Editing a minibinder against adenylyl-sulfate kinase

The target is adenylyl-sulfate kinase, an enzyme of sulfate activation, and the binder is a helical minibinder of 69 residues. Every structure and every change in binding described here comes from computation, not from experiment.

Target sequence: MSSQGFVIWFTGLSGSGKSTLAEALAPVLRERGRNVEILDGDIVRTNLSKGLGFSKEDRDTNIRRIGFVASLLARNGVGVITAAISPYQEIRDENRAMTEGDGAVFVEVHAAATVEQCEARDVKGLYAKARAGEIKGFTGIDDPYEEPPSPEVRCETGLDSEERSLDQILEYLESRGLIGKAQS

Starting binder: QPSASLQRFIRALRKLAKQMNSEEMQEYMQFMEELMERNGFDEQAIEEFRRAMQEAMQDKDEEAADDYI

The two are predicted to dock like this:
């Protein structure tokens, strides 16, 4: 019997720690016996998104493309991790419906660091560019981020350590029977 | 007759195809096939994906032709 497929759908602001958590999570899941694919926004945008800009329509297109890939893989028993900002609830709900319609589990993980917290770090310099007007339509500055009202997991990534956030996600996955407990 | 799950999948691909040009669709298909191969999808599953994408692209071309009128 193949394992139950699932999608760990990270959502959160640029700089909220989504990609860091996704990268930390994948090897743990693989160690627990799962096939895992990370659909990082940068990797997907490089392979799928030539010609797309940053308009809402183009960002929605990118998120829908990620959702199709994630749903198809999850249908085959893969554990899929996505880490795009994915700011709009309607599009996240659309992807949830597709995944659940295929019989896989959708796990929405909100990396809940605030704009202020992400901007204080500003590792890539993107917030500074957005404030200077060099980037238009930047989520959290001049475009909205719609916080998930009821994510399966909410990680306070602006306050908590990476390890604590990772543990929250792993506890949830264990509670759903998607992975076995850690070997000690 | 396609199953309800397959019909939903085809409808989702058709919606996606309306949002891509031909080059984007080809790159998407290549990415998908490589990803499916490394995740153990058998050749039949990959062929089914190709067929569904081709139908989605054909439907897009037919809609564009109709709109030309």
């Amino acid at each position: 019997m193949s394992s139950q497929g699932f999608v760990i759908w990270f959502t959160g602001l640029s700089g909220s720690g989504k990609s860091t958590l996704a990268e930390a999570l994948a090897p743990v899941l693989r160690e627990r016996g799962r096939n895992v694919e990370i659909l990082d926004g940068d990797i997907v945008r490089t392979n799928l998104s030539k010609g797309l800009g940053f308009s809402k329509e183009d960002r929605d297109t990118n998120i829908r493309r990620i959702g199709f890939v994630a749903s198809l893989l999850a249908r085959n028993g893969v554990g899929v991790i996505t880490a795009a900002i994915s700011p709009y609830q309607e599009i996240r709900d659309e992807n949830r419906a597709m995944t659940e319609g295929d019989g896989a589990v959708f796990v929405e993980v909100h990396a809940a660091a605030t704009v202020e917290q992400c901007e204080a770090r500003d590792v890539k310099g993107l917030y500074a560019k957005a404030r200077a007007g060099e980037i238009k339509g930047f989520t959290g500055i001049d475009d909205p981020y719609e916080e998930p009202p009821s994510p399966e997991v909410r990680c306070e990534t602006g306050l908590d350590s990476e390890e604590r956030s990772l543990d929250q996600i792993l506890e949830y996955l264990e509670s759903r029977g998607l992975i076995g407990k850690a070997q000690s | 007759q396609p199953s309800a799950s397959l019909q939903r999948f085809i409808r989702a691909l058709r919606k996606l195809a309306k949002q891509m040009n031909s080059e984007e669709m080809q790159e998407y298909m290549q990415f998908m096939e490589e990803l499916m191969e490394r995740n153990g999808f058998d050749e039949q599953a990959i062929e089914e994906f190709r067929r569904a994408m081709q139908e989605a692209m054909q439907d897009k071309d037919e809609e564009a032709a109709d709109d030309y009128i």

The site is a mostly helical surface of the target, with a hydrophobic patch formed by Leu48, Phe68, Val69, Leu72 and Leu73. Polar and charged residues border it, among them Glu37 on a strand, Lys50 in a loop, and Arg65, Arg75, Asn76 and Asp102 on helices. The binder meets this surface mainly with its first two helices. All edits are to the binder, and each mutant is made from the running best and compared with it.

Mutant 1. Methionine 32 to valine, in the second helix, is neither favored nor disfavored by the calculation. Met32 rests against the target's Val69 and Leu72, which the shorter valine only grazes, while the binder's Leu16 picks up contact with the target's Arg64. A smaller hydrophobic side chain seems tolerable here. The starting design remains the running best.

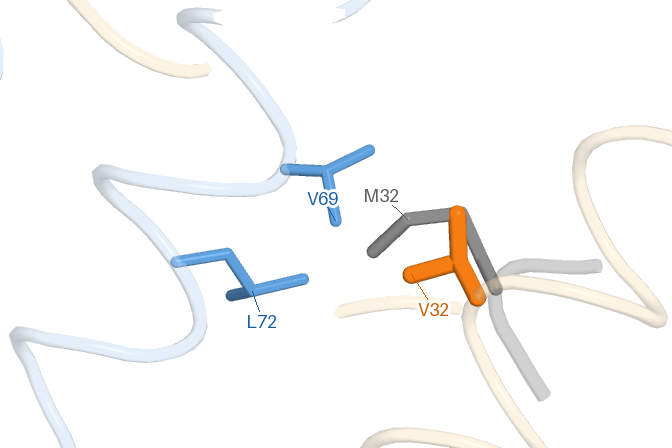
Methionine 32 to valine beside the target's Val69 and Leu72, with the old side chain in gray, the new one in orange and target residues in blue. Only one of the repeated predictions is pictured each time, with dashes for its possible hydrogen bonds; the text goes by what most predictions agree on, which may be fewer bonds.

Mutant 2. Phenylalanine 41 to valine, in the loop after the second helix, is favored by the calculation. The ring lies against the target's Leu72, Leu73 and Asn76, and valine retains only Asn76. Nearby, the binder's Met32 now reaches the target's Phe68, and the backbone hydrogen bond from the binder's Asn39 moves from the target's Asn76 to Asn35. Removing bulk may let the neighboring helix settle more comfortably. This mutant becomes the running best.

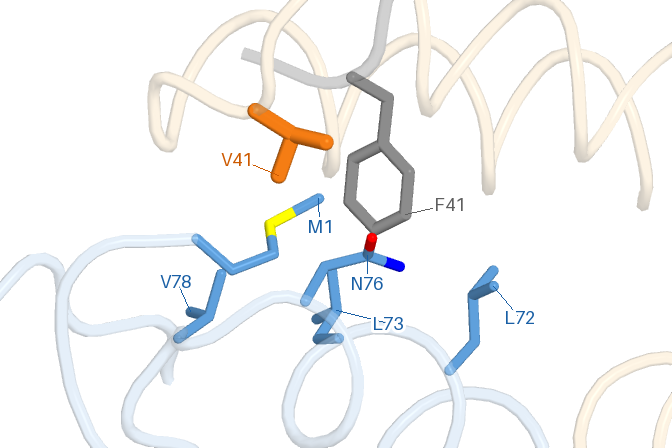
Phenylalanine 41 to valine, with the target's Leu72, Leu73, Asn76 and Val78.

Mutant 3. The calculation disfavors glutamine 19 to tryptophan, in the first helix. Gln19 brushes the target's Thr61 and Arg65, and tryptophan brushes only Arg65. The large ring finds no surface to bury itself against, and it may suit this polar edge less well than a flexible amide. The edit is dropped.

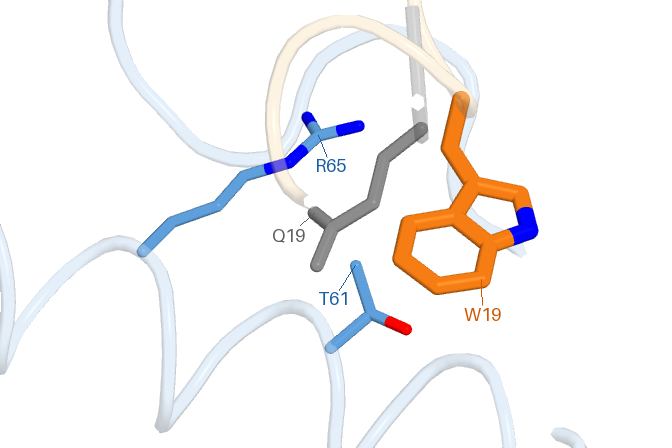
Glutamine 19 to tryptophan near the target's Thr61 and Arg65.

Mutant 4. Tyrosine 28 to leucine together with leucine 35 to histidine, both in the second helix, is strongly disfavored. The mutant has no reliable modelled placement on the target. In the running best, Tyr28 covers the target's Leu48 and Val69 and hydrogen bonds to the backbone of Arg65, while Leu35 sits against the target's Glu37 and Leu73. Shortening the first side chain or making the second polar could each disturb this packing, and their effects cannot be separated. Neither edit is kept.

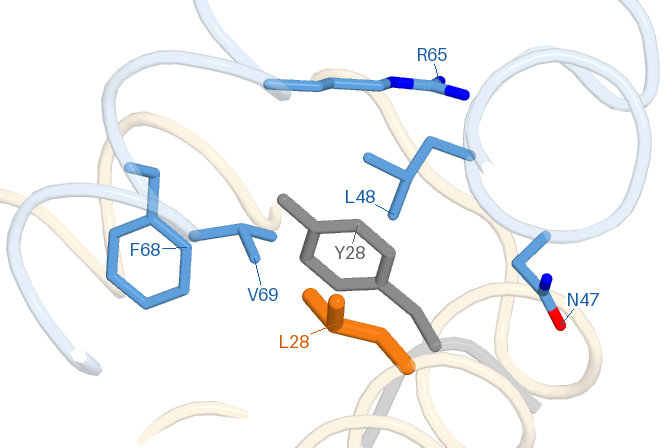
Tyrosine 28 to leucine among the target's Leu48, Arg65, Phe68 and Val69.

Mutant 5. Leucine 13 to methionine in the first helix, paired with valine 41 to serine in the loop, is heavily disfavored by the calculation. Beforehand, Leu13 touches the target's Phe68 and Val41 touches its Asn76; afterward, the binder's position is too uncertain to read contacts. Serine may remove nonpolar bulk that the loop needs, but the methionine could also be responsible. The running best stands.

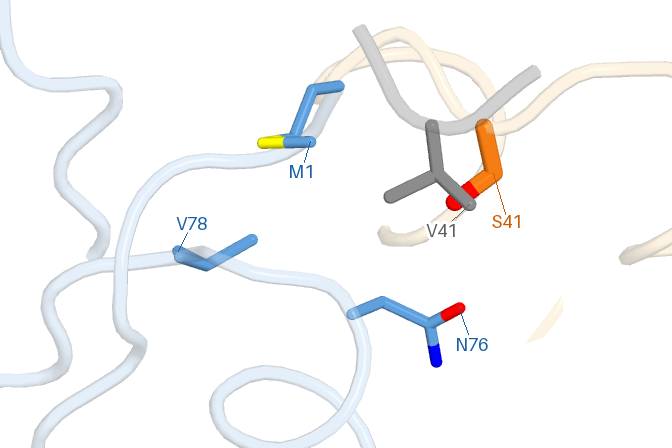
Valine 41 to serine beside the target's Asn76 and Val78.

Mutant 6. For methionine 32 to tyrosine, the result is strongly disfavored. Met32 now fits among the target's Phe68, Val69 and Leu72, and with tyrosine no dependable complex emerges. Since valine is tolerated here in the starting design, the likely difficulty is fitting a rigid ring and its hydroxyl into a close hydrophobic space. Methionine stays.

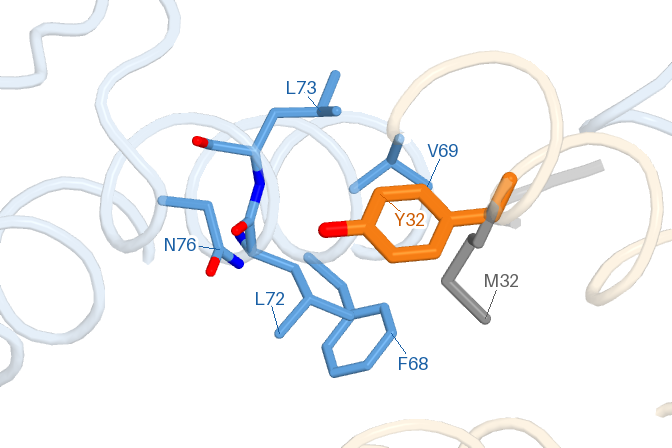
Methionine 32 to tyrosine, with the target's Phe68, Val69, Leu72 and Leu73.

Mutant 7. Tyrosine 28 to phenylalanine comes out about even in the calculation. Losing the hydroxyl removes the hydrogen bond to the target's Arg65 backbone, but the ring keeps the target's Leu48 and Val69 and adds Phe68. The binder's Met32 and Met36 lose touch with the target's Phe68 and Leu72, respectively. The hydrogen bond appears dispensable, and the running best is unchanged.

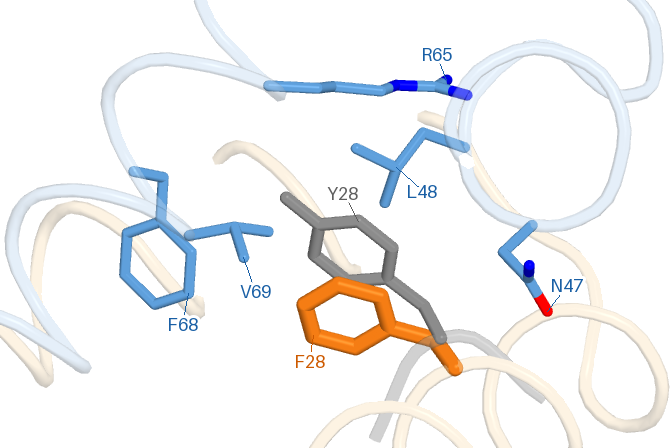
Tyrosine 28 to phenylalanine near the target's Leu48, Arg65, Phe68 and Val69.

Mutant 8. The calculation strongly disfavors phenylalanine 9 to asparagine in the first helix combined with arginine 38 to alanine in the second. Phe9 lies against the target's Phe68, Leu72 and Arg75, whereas asparagine only skims the last two. Alanine gives up Arg38's salt bridge to the target's Glu37. The binder's Arg8 also loses its hydrogen bond to the target's Gly101 backbone and approaches the like-charged Arg75. Lost hydrophobic cover and poorer charge pairing may both contribute, and the pair is discarded.

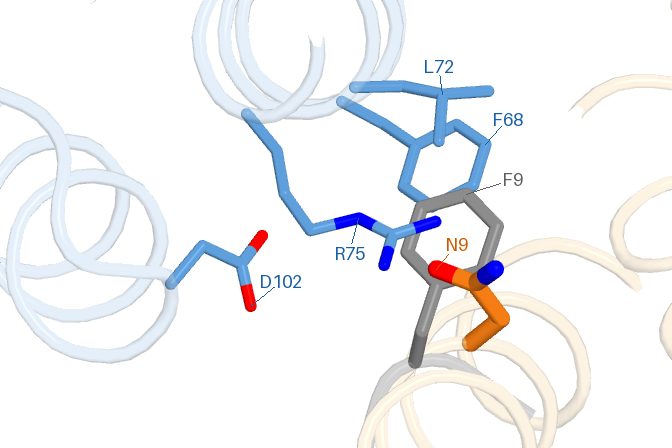
Phenylalanine 9 to asparagine, with the target's Phe68, Leu72, Arg75 and Asp102.

Mutant 9. Asparagine 39 to valine, at the end of the second helix, is disfavored. Asn39 hydrogen bonds to the target's Glu37 and touches Val78. Valine preserves the backbone hydrogen bond to the target's Asn35, but loses Val78 and merely leans on Glu37. A nonpolar side chain is probably a poor partner for that carboxylate, so asparagine remains.

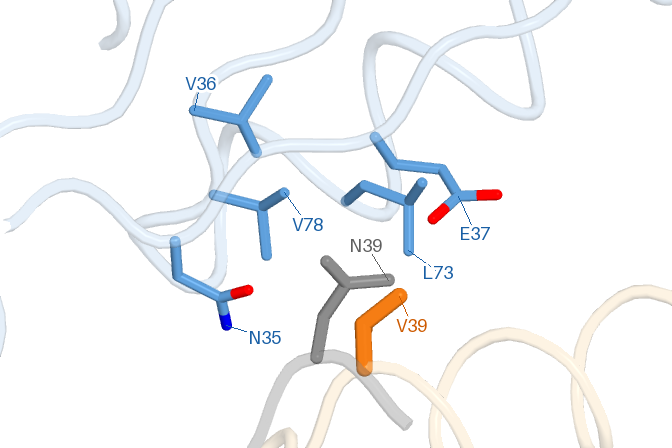
Asparagine 39 to valine near the target's Asn35, Glu37 and Val78.

Mutant 10. Tyrosine 28 to glutamate is disfavored by a wide margin. The calculation cannot place the binder with any certainty once the ring covering the target's Leu48 and Val69 is gone. Burying a carboxylate against these hydrophobic residues would be costly, and the nearby Arg65 of the target apparently does not compensate. The edit is not carried forward.

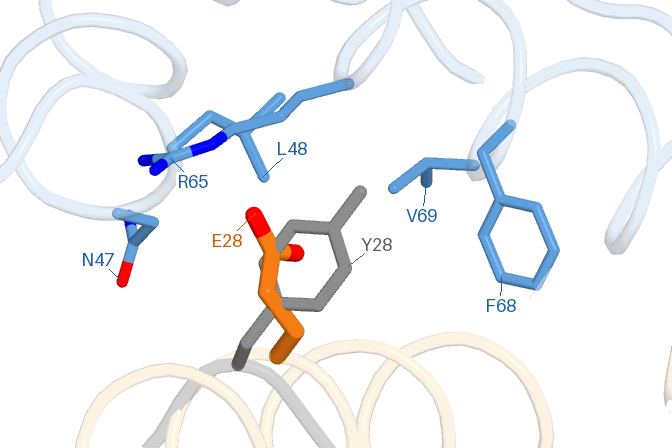
Tyrosine 28 to glutamate, laid onto the earlier design's pose, with the target's Leu48, Arg65 and Val69.

Mutant 11. Leucine 13 to tryptophan with glutamate 24 to alanine leaves the calculation essentially indifferent. Tryptophan touches the target's Phe68 just as leucine does, and the binder's Phe9 gains the target's Ser71. In the second helix, alanine gives up only Glu24's faint contact with the target's Lys50 and Gly51. Position 13 seems to have room for a larger hydrophobic group, but the running best stays the same.

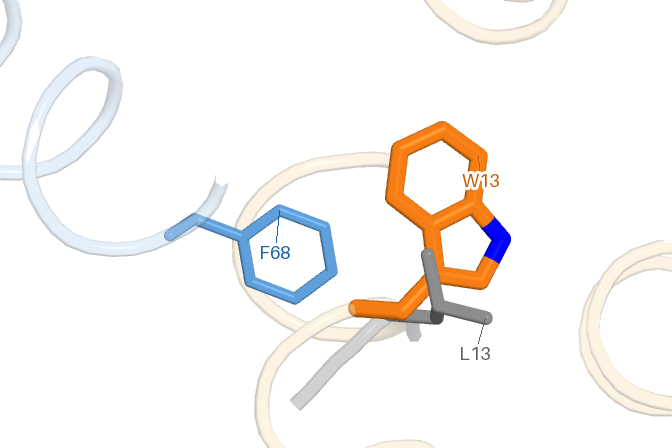
Leucine 13 to tryptophan beside the target's Phe68.

Mutant 12. The calculation sharply disfavors asparagine 39 to phenylalanine. No trustworthy arrangement of the complex remains to compare with Asn39's hydrogen bonds to the target's Asn35 and Glu37. Like valine, phenylalanine offers the carboxylate no side-chain donor, and its bulk may add to the problem. Asparagine is retained.

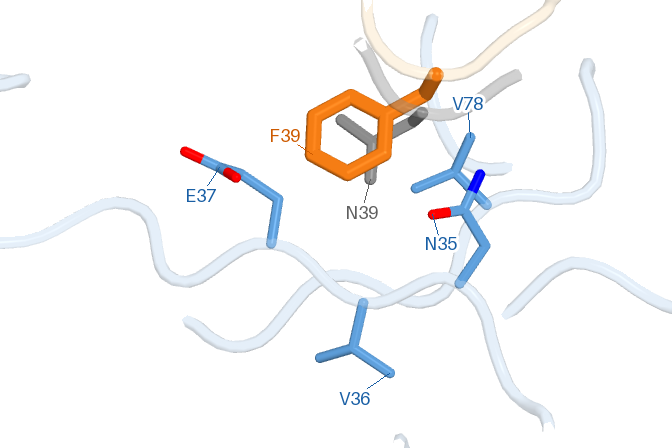
Asparagine 39 to phenylalanine, with the target's Asn35, Val36, Glu37 and Val78.

Mutant 13. Phenylalanine 31 to methionine plus leucine 35 to valine, a turn apart in the second helix, is greatly disfavored. Phe31 spans the target's Ile43, Asn47 and Leu48, and Leu35 reaches its Glu37 and Leu73; the mutant's contacts cannot be modelled reliably. Both replacements are hydrophobic, suggesting that shape and reach matter in at least one of these positions. Both edits are dropped.

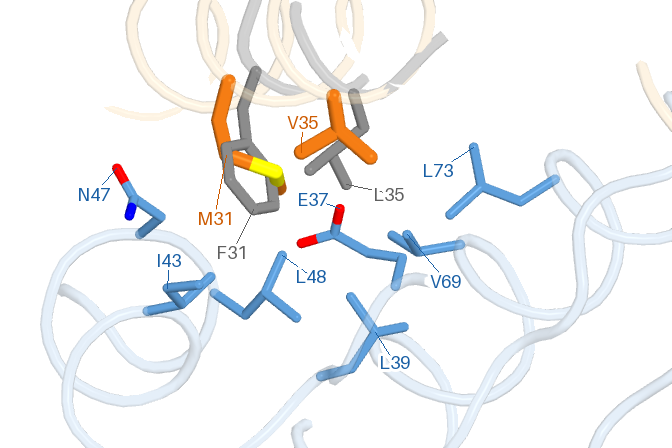
Leucine 35 to valine and phenylalanine 31 to methionine, with the target's Glu37, Ile43, Asn47, Leu48 and Leu73.

Mutant 14. Glutamate 27 to tyrosine in the second helix, along with phenylalanine 49 to valine in the third, makes no clear difference to the calculation. Tyrosine trades the salt bridge with the target's Lys50 for packing against Lys50 and Asn47 and a hydrogen bond to Asn47. Valine still touches the target's Leu72, and the binder's Tyr28 gains the target's Phe68. Gains and losses may simply balance, and the running best holds.

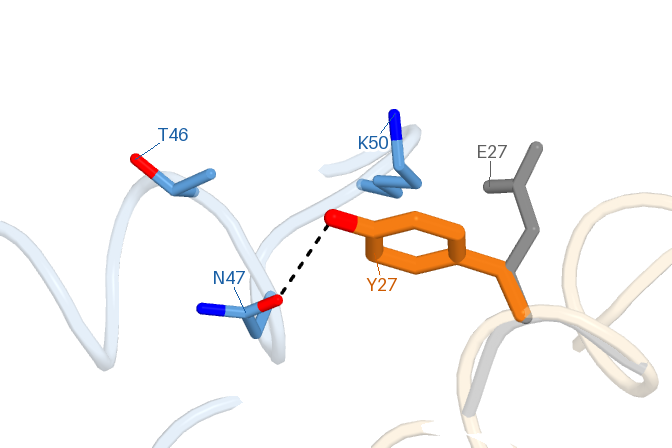
Glutamate 27 to tyrosine near the target's Thr46, Asn47 and Lys50.

Mutant 15. The calculation favors tyrosine 28 to methionine. Methionine keeps the target's Leu48 but gives up Val69 and the hydrogen bond to the Arg65 backbone, and the binder's Met20 also loses Arg65. These contacts do not explain the gain, though a flexible hydrophobic chain might fit with less strain than a ring. This is the new running best, carrying Met28 and Val41.

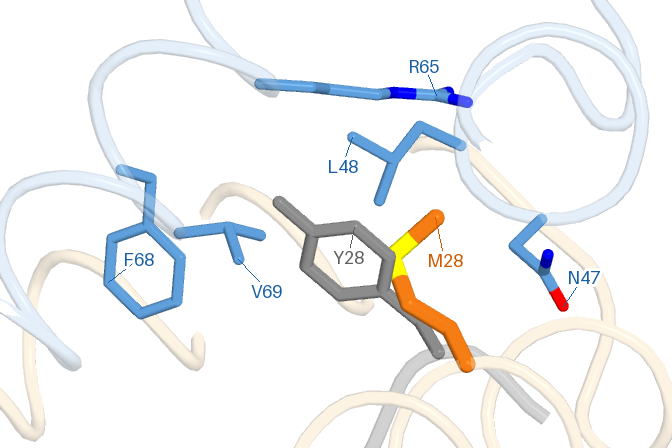
Tyrosine 28 to methionine among the target's Leu48, Arg65, Phe68 and Val69.

Mutant 16. Asparagine 39 to tyrosine, with aspartate 66 to alanine in the third helix, is disfavored by the calculation. Tyrosine maintains the hydrogen bonds to the target's Asn35 and Glu37, adds one to the Val36 backbone, and spreads over these residues and Val78. Position 66 makes no lasting contact in either form. The binder's Met20 regains the target's Arg65, while its Glu27 loses packing against the target's Lys50. The richer contacts at position 39 do not account for the decline, and neither edit is adopted.

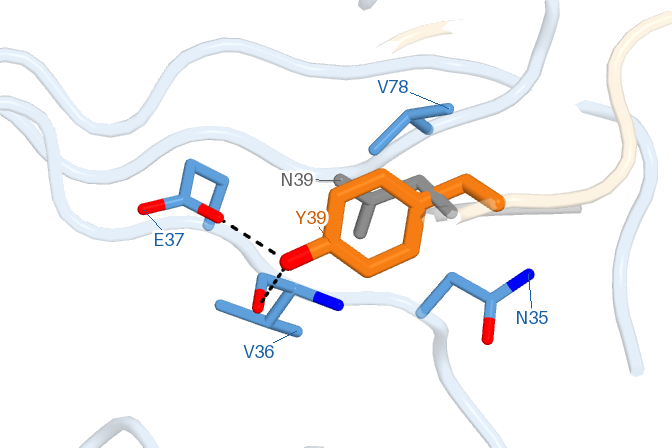
Asparagine 39 to tyrosine beside the target's Asn35, Val36, Glu37 and Val78.

Mutant 17. Phenylalanine 9 to leucine with alanine 12 to arginine, both in the first helix, is favored. Leucine keeps the target's Phe68 and lets go of Leu72. Arginine retains alanine's contact with Phe68, extends to the target's Met98 and forms a salt bridge with Asp102, although it comes close to the like-charged Arg75. The binder's Met28 also gains the target's Arg65. The salt bridge is a plausible contributor, but neither edit is tested alone. Both enter the running best.

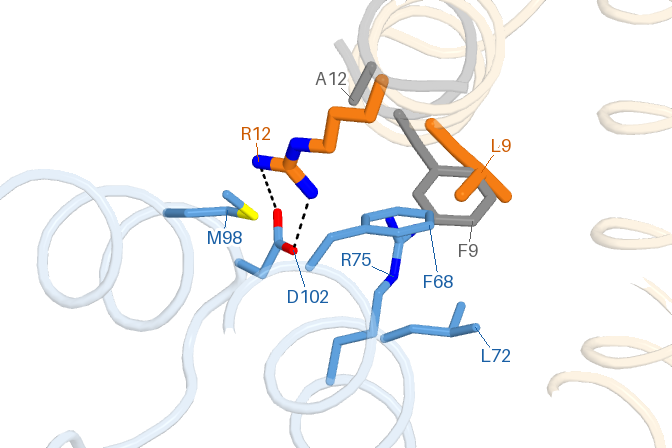
Alanine 12 to arginine and phenylalanine 9 to leucine, with the target's Phe68, Leu72, Arg75, Met98 and Asp102.

Mutant 17 is the best design overall, differing from the start by Leu9, Arg12, Met28 and Val41. The calculation strongly favors it over the starting binder and predicts its interface with confidence.

Final binder: QPSASLQRLIRRLRKLAKQMNSEEMQEMMQFMEELMERNGVDEQAIEEFRRAMQEAMQDKDEEAADDYI

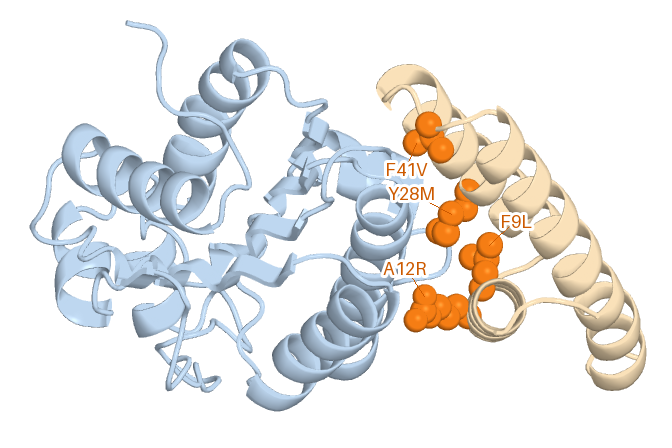
The whole final complex, with the target in pale blue, the binder in pale orange and the side chains that differ from the start as orange spheres.

For this target, the predictions favor a hydrophobic binder face of well-fitted side chains. On the first helix, Leu9, Leu13 and Leu16 gather around the target's Phe68. On the second, Met28 and Phe31 cover the target's Leu48, Met32 and Met36 cover Leu72, and Leu35 meets Leu73. Methionine is preferred to an aromatic ring at binder positions 28 and 32, and valine to phenylalanine at 41. Phe31 and Leu35 are best left in place, though the evidence for them comes only from paired edits.

Around that face, the predictions favor polar partners for the target's charges: binder Arg8 and Arg12 for Asp102, Arg38 and the compact donor Asn39 for Glu37, and Glu27 for Lys50, where tyrosine may also serve. They argue against glutamate at binder position 28, tyrosine at 32, tryptophan at 19 and nonpolar side chains at 39, and less directly against polar replacements at 9, 35 and 41. Fit appears to matter more than added bulk or extra contacts.